# Shaping an antibody against thioredoxin-1

A methionine, flexible and hydrophobic, begins the chain of our target, thioredoxin-1 from Inbricusvirus inbricus. What should an antibody Fv offer the surface around it?

Target: MTREEFDNAVAVGPKLMVRFTASWCGPCKVYGPVFDEVLDKHPEVNTLVIDADSNKELCASLGVRGLPTTMRFENGALYSTKVGSLTAGQLETILAG

Starting Fv: VH: EVQLQQSGAELVRPGALVKLSCKASGFTLTRYYVHWVKQRPEQGLEWIGWILHGAGAYIYDPRFRGKASITADTSSNTAYLQLSSLTSEDAAVYYCATFNLFDPTSKDYWGQGTTLTVSA VL: DIQMTQSPSSLFASLGGKVTITCKASQDIRNRLAWFQHKPGKGPRLLIHYASILQPGIPSRFSGSGSGRDYSFSISNLEPEDIATYYCLQNYIPMTFGGGTKLEIK

A model of the two together, with the target as the first chain:
Amino acid sequence: MTREEFDNAVAVGPKLMVRFTASWCGPCKVYGPVFDEVLDKHPEVNTLVIDADSNKELCASLGVRGLPTTMRFENGALYSTKVGSLTAGQLETILAG
Amino acid sequence: EVQLQQSGAELVRPGALVKLSCKASGFTLTRYYVHWVKQRPEQGLEWIGWILHGAGAYIYDPRFRGKASITADTSSNTAYLQLSSLTSEDAAVYYCATFNLFDPTSKDYWGQGTTLTVSA
Amino acid sequence: DIQMTQSPSSLFASLGGKVTITCKASQDIRNRLAWFQHKPGKGPRLLIHYASILQPGIPSRFSGSGSGRDYSFSISNLEPEDIATYYCLQNYIPMTFGGGTKLEIK
Repeated sequence: MTREEFDNAVAVGPKLMVRFTASWCGPCKVYGPVFDEVLDKHPEVNTLVIDADSNKELCASLGVRGLPTTMRFENGALYSTKVGSLTAGQLETILAG
Repeated sequence: EVQLQQSGAELVRPGALVKLSCKASGFTLTRYYVHWVKQRPEQGLEWIGWILHGAGAYIYDPRFRGKASITADTSSNTAYLQLSSLTSEDAAVYYCATFNLFDPTSKDYWGQGTTLTVSA
Repeated sequence: DIQMTQSPSSLFASLGGKVTITCKASQDIRNRLAWFQHKPGKGPRLLIHYASILQPGIPSRFSGSGSGRDYSFSISNLEPEDIATYYCLQNYIPMTFGGGTKLEIK
């Protein structure tokens, strides 16, 4: 995924949650289901999942260095970045703010 | 001989689950964005989402999240659209496609469509 | 979501003639617009992307123009093979199609 393609995916539209993950990431395996379950309750919010190993250049340009990483975008603006596994409550707080 | 071949027509009951397939020939499917598009006669075309399987990336239109699941299998060179909890609103023709509107040299490829009928 | 209003919904035209189809976006889409041709029994085909860039192998009698929210698509020197439904598509996420224009040639 190129940076231009990423920028387009986040540029316009509803609130978007981006999740960076990798197959070797133990915490990511536990976090993924939690993320999915929470976002299923928010049909107004878009989700984008990206494998960091297959997108090393993109991750470098975005400053993604730790996994899992969760980013919230709204109309192209980066609203927040959180590194590490988040609880359902933490995810709801990000979605509310 | 580049093509996308979709699975045959499906007749299913409300509440059921169906999995539609889209097999690529002549190219490696997982290197391209694979889109799924729904067509109903009075609704026109609706974009469902895409997968870029080689990059582990995917996105859905929020209206289809929970309804649709887009996957791909590298070994069979096939993409899938799974639809759950079927209703009459899901009766449509479904297309798979590869296109990248950021690359002016990229050629699009489309499947011929799969007709899904939902009947009581 | 970005809404695409496509006009007209249907057209009748003569061989050798010219038609023009329009799409209006609910907000500025910065030329991130494509035009597709859809014939019965086949999948769609991309004709034009970035509002005006013709796909390789597409005849020059197809053209696109516009900017901001207002976009046009034209076919000149109409041929029988141009009988199809035409759609615009905006390229932001979620992608949205126009309602389509059915072209018939008499």

All structures and binding effects here come from computation, not experiment. Numbering runs sequentially along each chain, and binder residues are marked VH or VL. Each design is compared with the incumbent, the best so far.

## VH Y58M

The starting Fv has no reliable pose, so we cannot say what VH Tyr58 in CDR-H2 touches. Does methionine represent a predicted improvement? No, a regression. The pose stays uncertain, leaving no contacts to explain it.

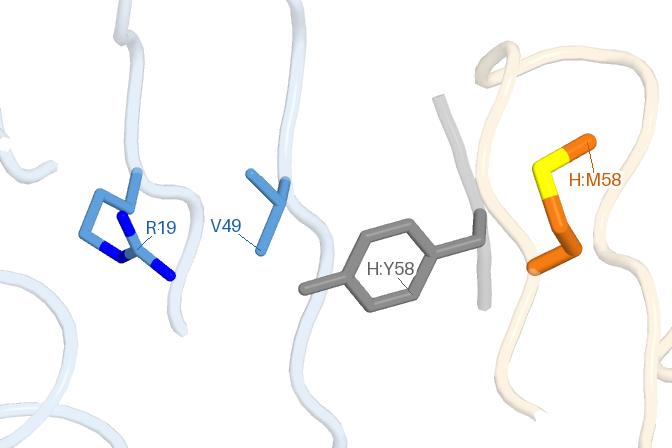
VH Y58M near target Arg19 and Val49, with old side chains gray, new ones orange and target residues blue. These views use one predicted model apiece and draw its polar contacts as dashes; the text follows the consensus of the predictions, so the two can differ.

## VL Y92R

VL Tyr92 in CDR-L3 also lacks known partners. What affinity change is expected from arginine? A decrease. Adding this charge yields no dependable pose.

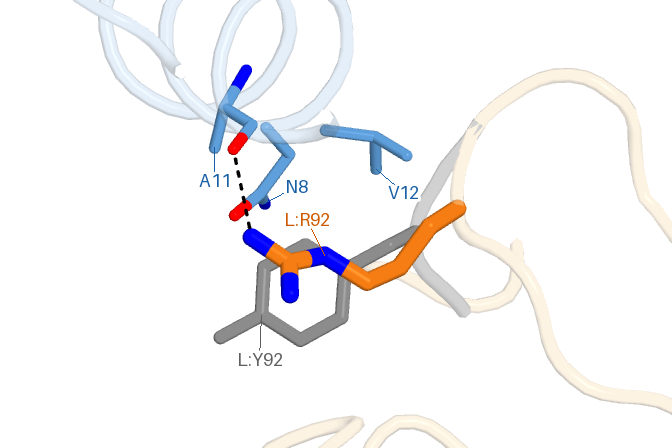
VL Y92R near target Asn8, Ala11 and Val12.

## VH T105N/VL Y92R/VL I93L

Do these substitutions at unplaced CDR-H3 and CDR-L3 residues confer better predicted recognition? No, it worsens. The Fv still finds no settled position.

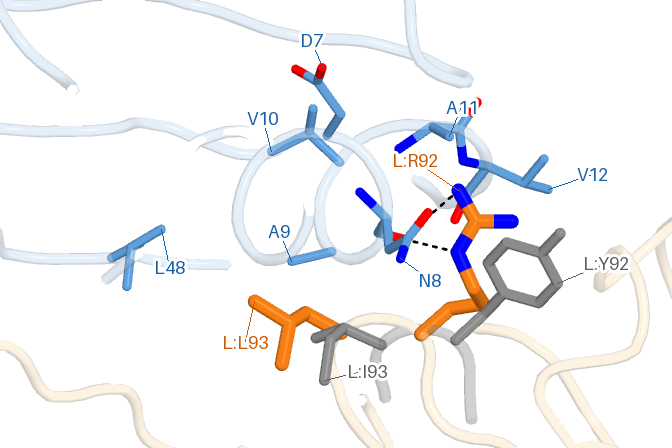
VL Y92R/I93L near target Asn8, Ala11 and Val12.

## VH Y58G/VH F102W/VL P94L

Again the original contacts are unknown. In brief, what should dropping one ring, enlarging another and replacing a proline do? It is expected to diminish binding, for reasons the unresolved pose cannot reveal. The starting Fv remains the incumbent.

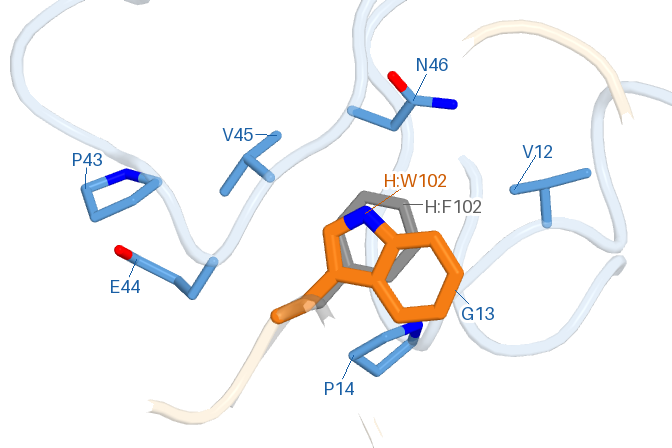
VH F102W near target Val12, Pro14 and Asn46, with the old binder laid onto the new pose.

## VH G56E/VL Y92M/VL I93L

These positions in CDR-H2 and CDR-L3 have no established contacts. Is this variant a predicted improvement? Yes, a large one, and it becomes the incumbent.

A credible pose appears. VH Glu56 forms a backbone-to-backbone hydrogen bond with target Asp51 and rests against Ser54. VL Met92 meets target Val12, while VL Leu93 packs against target Val12, Gly13 and Asn46, its backbone hydrogen-bonding to Val12 and Asn46. Aliphatic side chains plausibly suit the valine, though we cannot apportion credit.

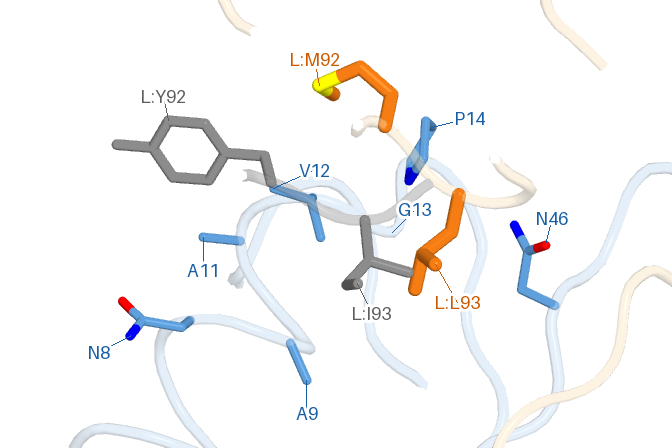
VL Y92M/I93L near target Val12, Gly13 and Asn46.

## VH Y33D/VL R32G/VL L93W

VH Tyr33 grazes target Glu5, VL Arg32 lies against target Val12, and VL Leu93 holds the Val12–Asn46 patch. What affinity change is expected? A large decrease, and the pose becomes uncertain. Aspartate may repel the glutamate, glycine removes packing, and tryptophan may be too large.

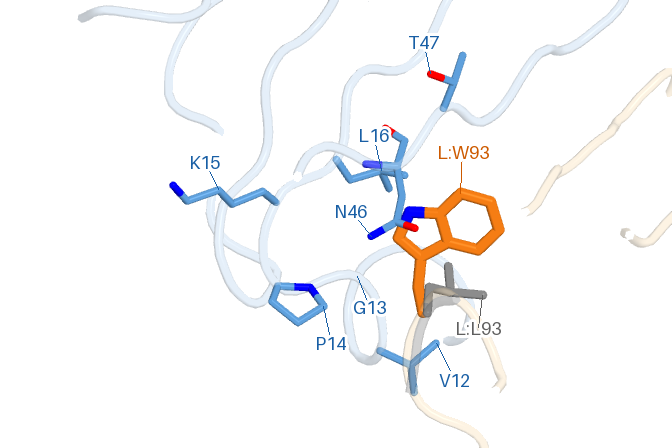
VL L93W laid onto the earlier pose, near target Val12, Gly13 and Asn46.

## VH L52D/VL L93W/VL M95R

VH Leu52 touches target Met1, VL Leu93 occupies its patch, and VL Met95 has no lasting partner. Does predicted recognition improve? No, it worsens sharply, again without a trustworthy pose. Charge beside methionine could be costly, and tryptophan recurs as a suspect, but neither is tested alone.

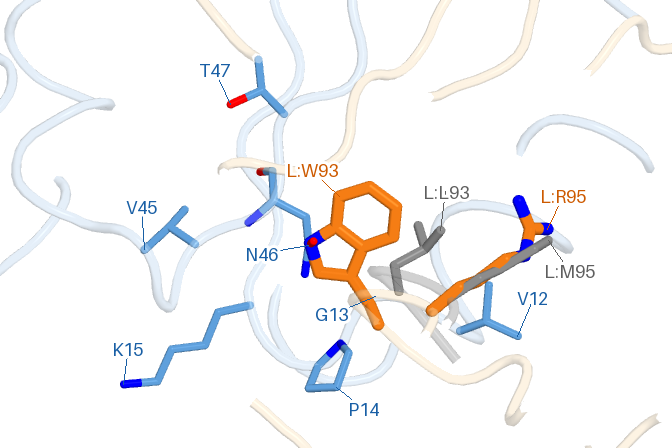
VL L93W/M95R laid onto the earlier pose, near target Val12, Pro14 and Asn46.

## VH R31N/L52I/F102W

VH Arg31 forms a salt bridge with target Glu5, VH Leu52 meets target Met1, and VH Phe102 covers target Asn8 and Val12. What is the short verdict? Binding is expected to diminish greatly.

VH Asn31 loses contact, VH Ile52 keeps Met1, and VH Trp102 trades Val12 for target Ala9. The lost bridge and shifted ring may outweigh new packing by VH Tyr33 on Glu5 and VL Leu93 on Ala9.

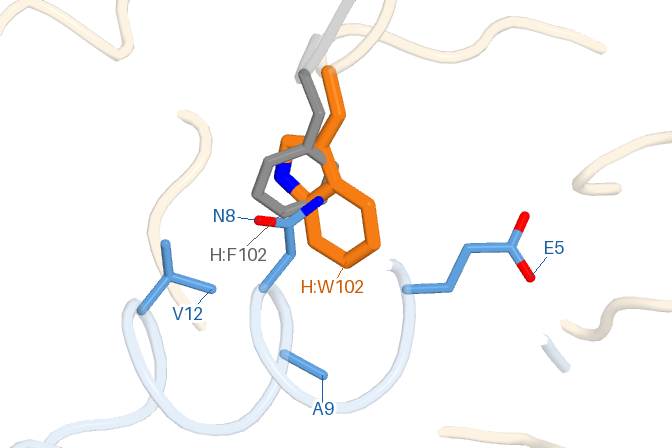
VH F102W near target Asn8, Ala9 and Val12.

## VH E56G

VH Glu56 contacts target Asp51 and Ser54. Is restoring glycine a predicted improvement? No, a large regression, with no reliable pose. The VL substitutions alone are therefore insufficient. With VH Ala55 next door, glutamate may help the loop adopt a suitable shape.

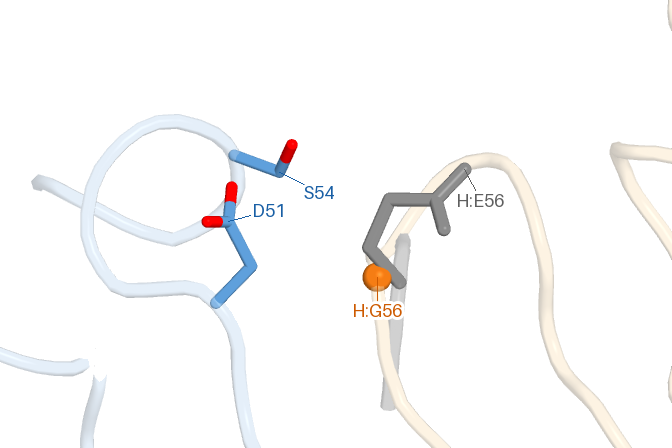
VH E56G near target Asp51 and Ser54.

## VH L29F

VH Leu29 in CDR-H1 makes no persistent target contact. What affinity change is expected from phenylalanine? None to speak of. The ring also stays clear of the target, and we keep leucine.

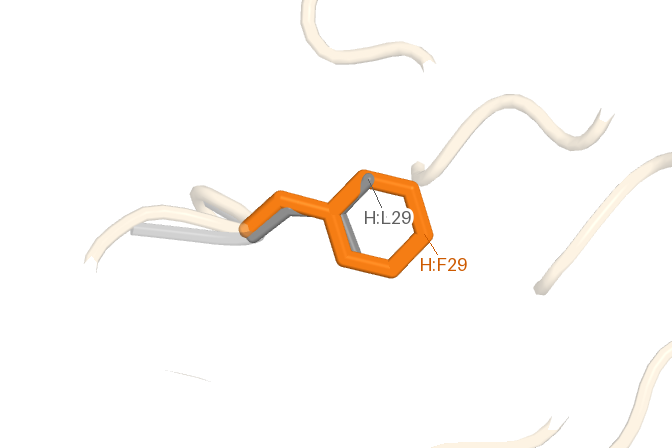
VH L29F, with no target residue close enough to draw.

## VL R30I

VL Arg30 in CDR-L1 hydrogen-bonds to the backbone of target Ala11. Does isoleucine confer better predicted recognition? No, it worsens greatly. That contact vanishes, as does a salt bridge between VH Arg65 and target Asp40. A long hydrogen-bond donor seems needed here, perhaps steadying the whole Fv.

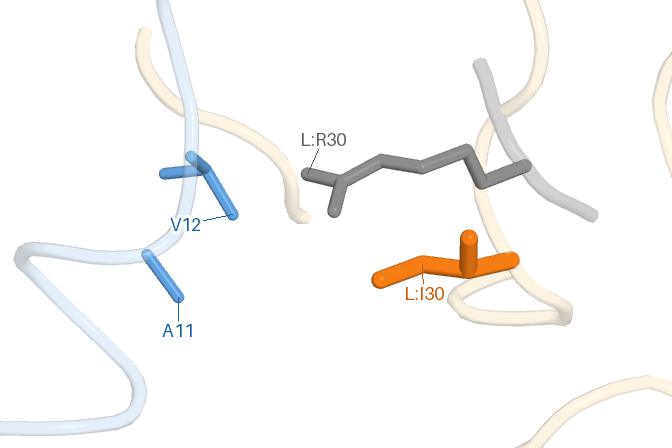
VL R30I near target Ala11 and Val12.

## VH A55G

VH Ala55 touches target Met1, and its backbone hydrogen-bonds to target Asn55. What should removing its methyl group do? It is expected to enhance binding, giving a new incumbent.

Yet VH Gly55 has no steady contact, VH Ala57 leaves target Ile50, and VH Arg65 loses a hydrogen bond to target Thr47. These losses do not explain the gain; perhaps glycine eases backbone strain.

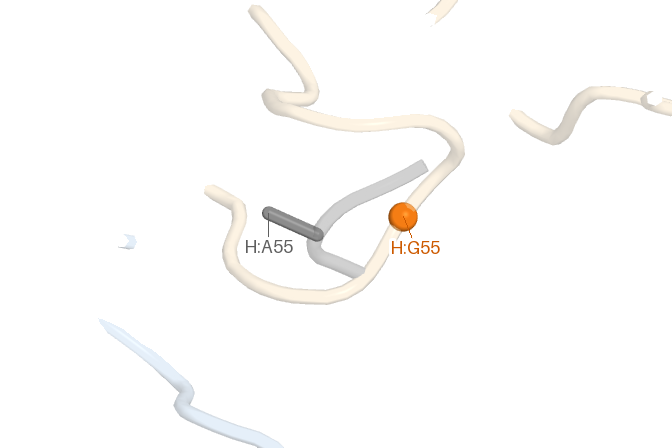
VH A55G, with the old binder laid onto the new pose and no target residue close enough to draw.

## VH Y33S/VL R30L/VL P94I

VH Tyr33 brushes target Glu5, VL Arg30 bonds to target Ala11, and VL Pro94 skims target Asn46. Is this a predicted improvement? No, a large regression.

VH Ser33 and VL Leu30 lose contact, while VL Ile94 still skims Asn46. Elsewhere, VH Leu52 leaves Glu5, VH Pro62 leaves target Pro43, and VH Arg65 shifts from target Leu39 toward Asp36. Losing VL Arg30 probably contributes, given the isoleucine result.

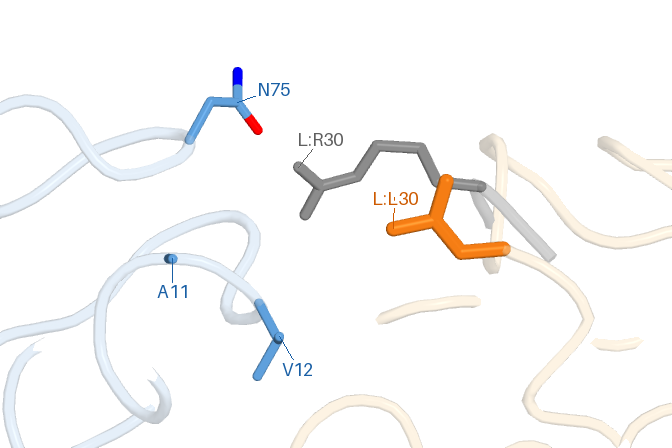
VL R30L near target Ala11, Val12 and Asn75.

## VH L52Y

VH Leu52 nestles against target Met1 and Glu5. What affinity change is expected from tyrosine? A large decrease. The pose is no longer dependable, suggesting that the rigid ring cannot fit where leucine does.

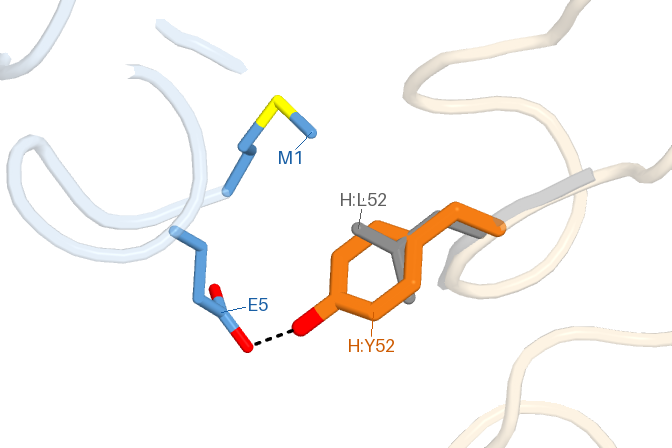
VH L52Y near target Met1 and Glu5.

## VH H53W

VH His53 hydrogen-bonds to target Glu5. Does tryptophan improve predicted recognition? No, it worsens markedly. VH Trp53 finds no steady partner, VH Leu52 loses Glu5, and VH Ala57 moves from target Met1 to Ile50. Despite gains at target Thr47 and Leu48, the larger ring seems to unseat this part of CDR-H2.

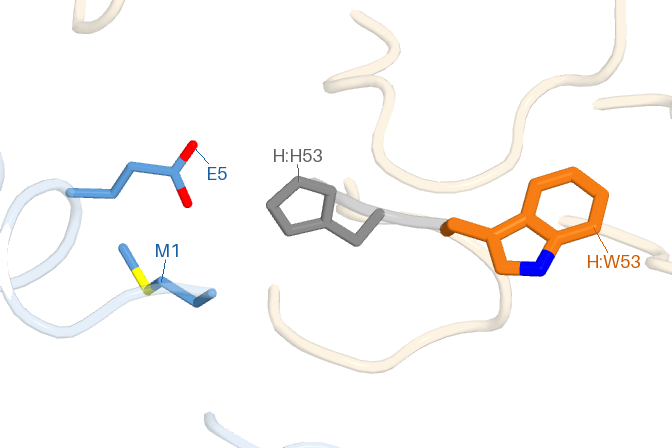
VH H53W near target Met1 and Glu5.

## VH I59V/VL R32P/VL L93F

VH Ile59 touches target Leu48, VL Arg32 touches target Val12, and VL Leu93 fills its patch. The effect? Binding is expected to diminish.

VH Val59 keeps Leu48, and VL Phe93 preserves leucine's contacts while adding target Ala9. VL Pro32 leaves Val12, although VL Asn31 now reaches it. Proline may distort CDR-L1, but the cause is not isolated.

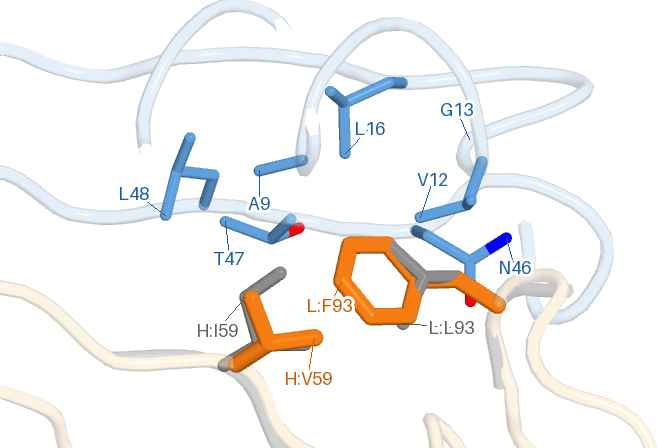
VH I59V/VL L93F near target Val12, Asn46 and Leu48.

## VH F102P

VH Phe102 in CDR-H3 lies across target Asn8 and Val12. Is proline a predicted improvement? No, a large regression. Those contacts disappear, and VH Leu52 and His53 both release target Glu5. Phenylalanine's reach and flat face probably help seat the Fv on this helix.

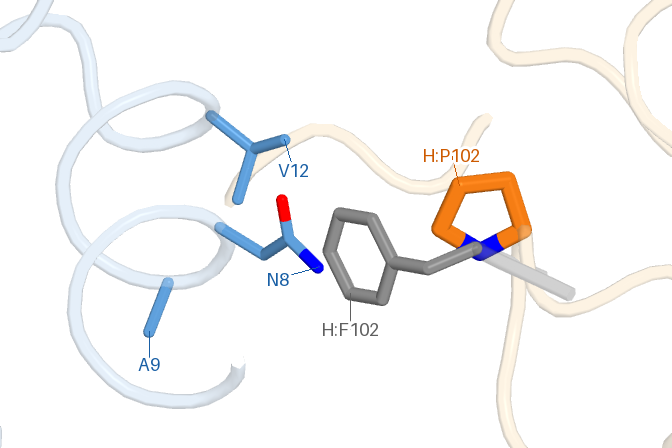
VH F102P near target Asn8, Ala9 and Val12.

## VH E56G with Gly55

VH Glu56 now follows a glycine, touching target Ser54 and hydrogen-bonding through its backbone to target Asp51 and Asn55. What affinity change is expected from glycine? An increase, and the substitution is kept.

VH Gly56 gives up Ser54 but retains both hydrogen bonds. VH His53 gains target Met1, and VH Arg65 regains target Thr47. Why the reversal? Only VH position 55 differs, so perhaps paired glycines permit a loop shape that alanine hinders, making an acid near Asp51 dispensable.

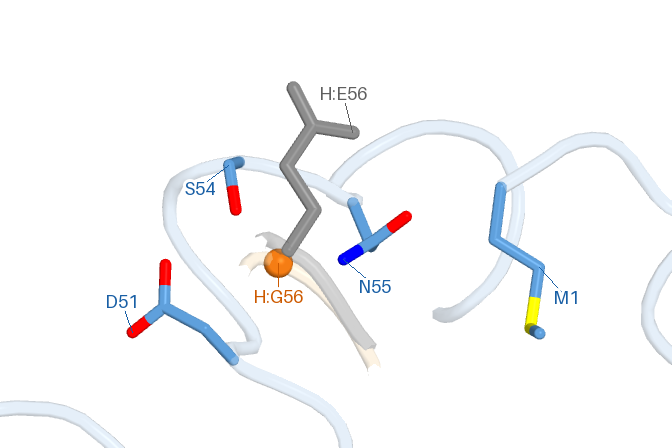
VH E56G near target Met1, Asp51, Ser54 and Asn55.

## What does this target want?

The best design carries VH A55G/VL Y92M/VL I93L and is predicted to bind far better than the start, with a confidently modelled interface.

Final Fv: VH: EVQLQQSGAELVRPGALVKLSCKASGFTLTRYYVHWVKQRPEQGLEWIGWILHGGGAYIYDPRFRGKASITADTSSNTAYLQLSSLTSEDAAVYYCATFNLFDPTSKDYWGQGTTLTVSA VL: DIQMTQSPSSLFASLGGKVTITCKASQDIRNRLAWFQHKPGKGPRLLIHYASILQPGIPSRFSGSGSGRDYSFSISNLEPEDIATYYCLQNMLPMTFGGGTKLEIK

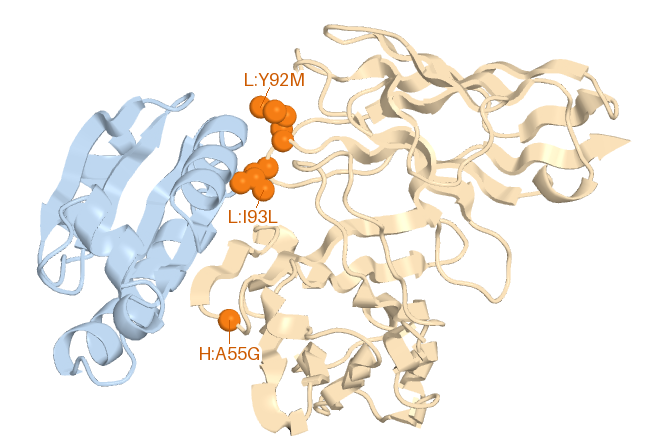
The final complex, with target pale blue, binder pale orange and side chains differing from the start as orange spheres.

The predictions favor surrounding target Val12 with hydrophobic surface from VH Phe102, VL Met92 and VL Leu93, supported by VL Arg32, while VL Arg30 donates a hydrogen bond to target Ala11. At target Met1 and Glu5, they favor aliphatic VH Leu52 beside a compact hydrogen-bonding ring, VH His53.

Backbone matters too: VH Gly56 pairs with target Asp51, VH Tyr58 with target Val49, and VL Leu93 with target Val12. VH Ile59 covers target Leu48, and framework VH Arg65 supplies positive charge to target Asp40.

The models disfavor bulky rings at VH 52 and 53, proline at VH 102 and aliphatic replacements for VL Arg30. Tryptophan at VL 93 or VH 102 is suspect, though tested only in combinations. Finally, judge VH 55 and 56 together: glycine at 56 is favored only with glycine at 55.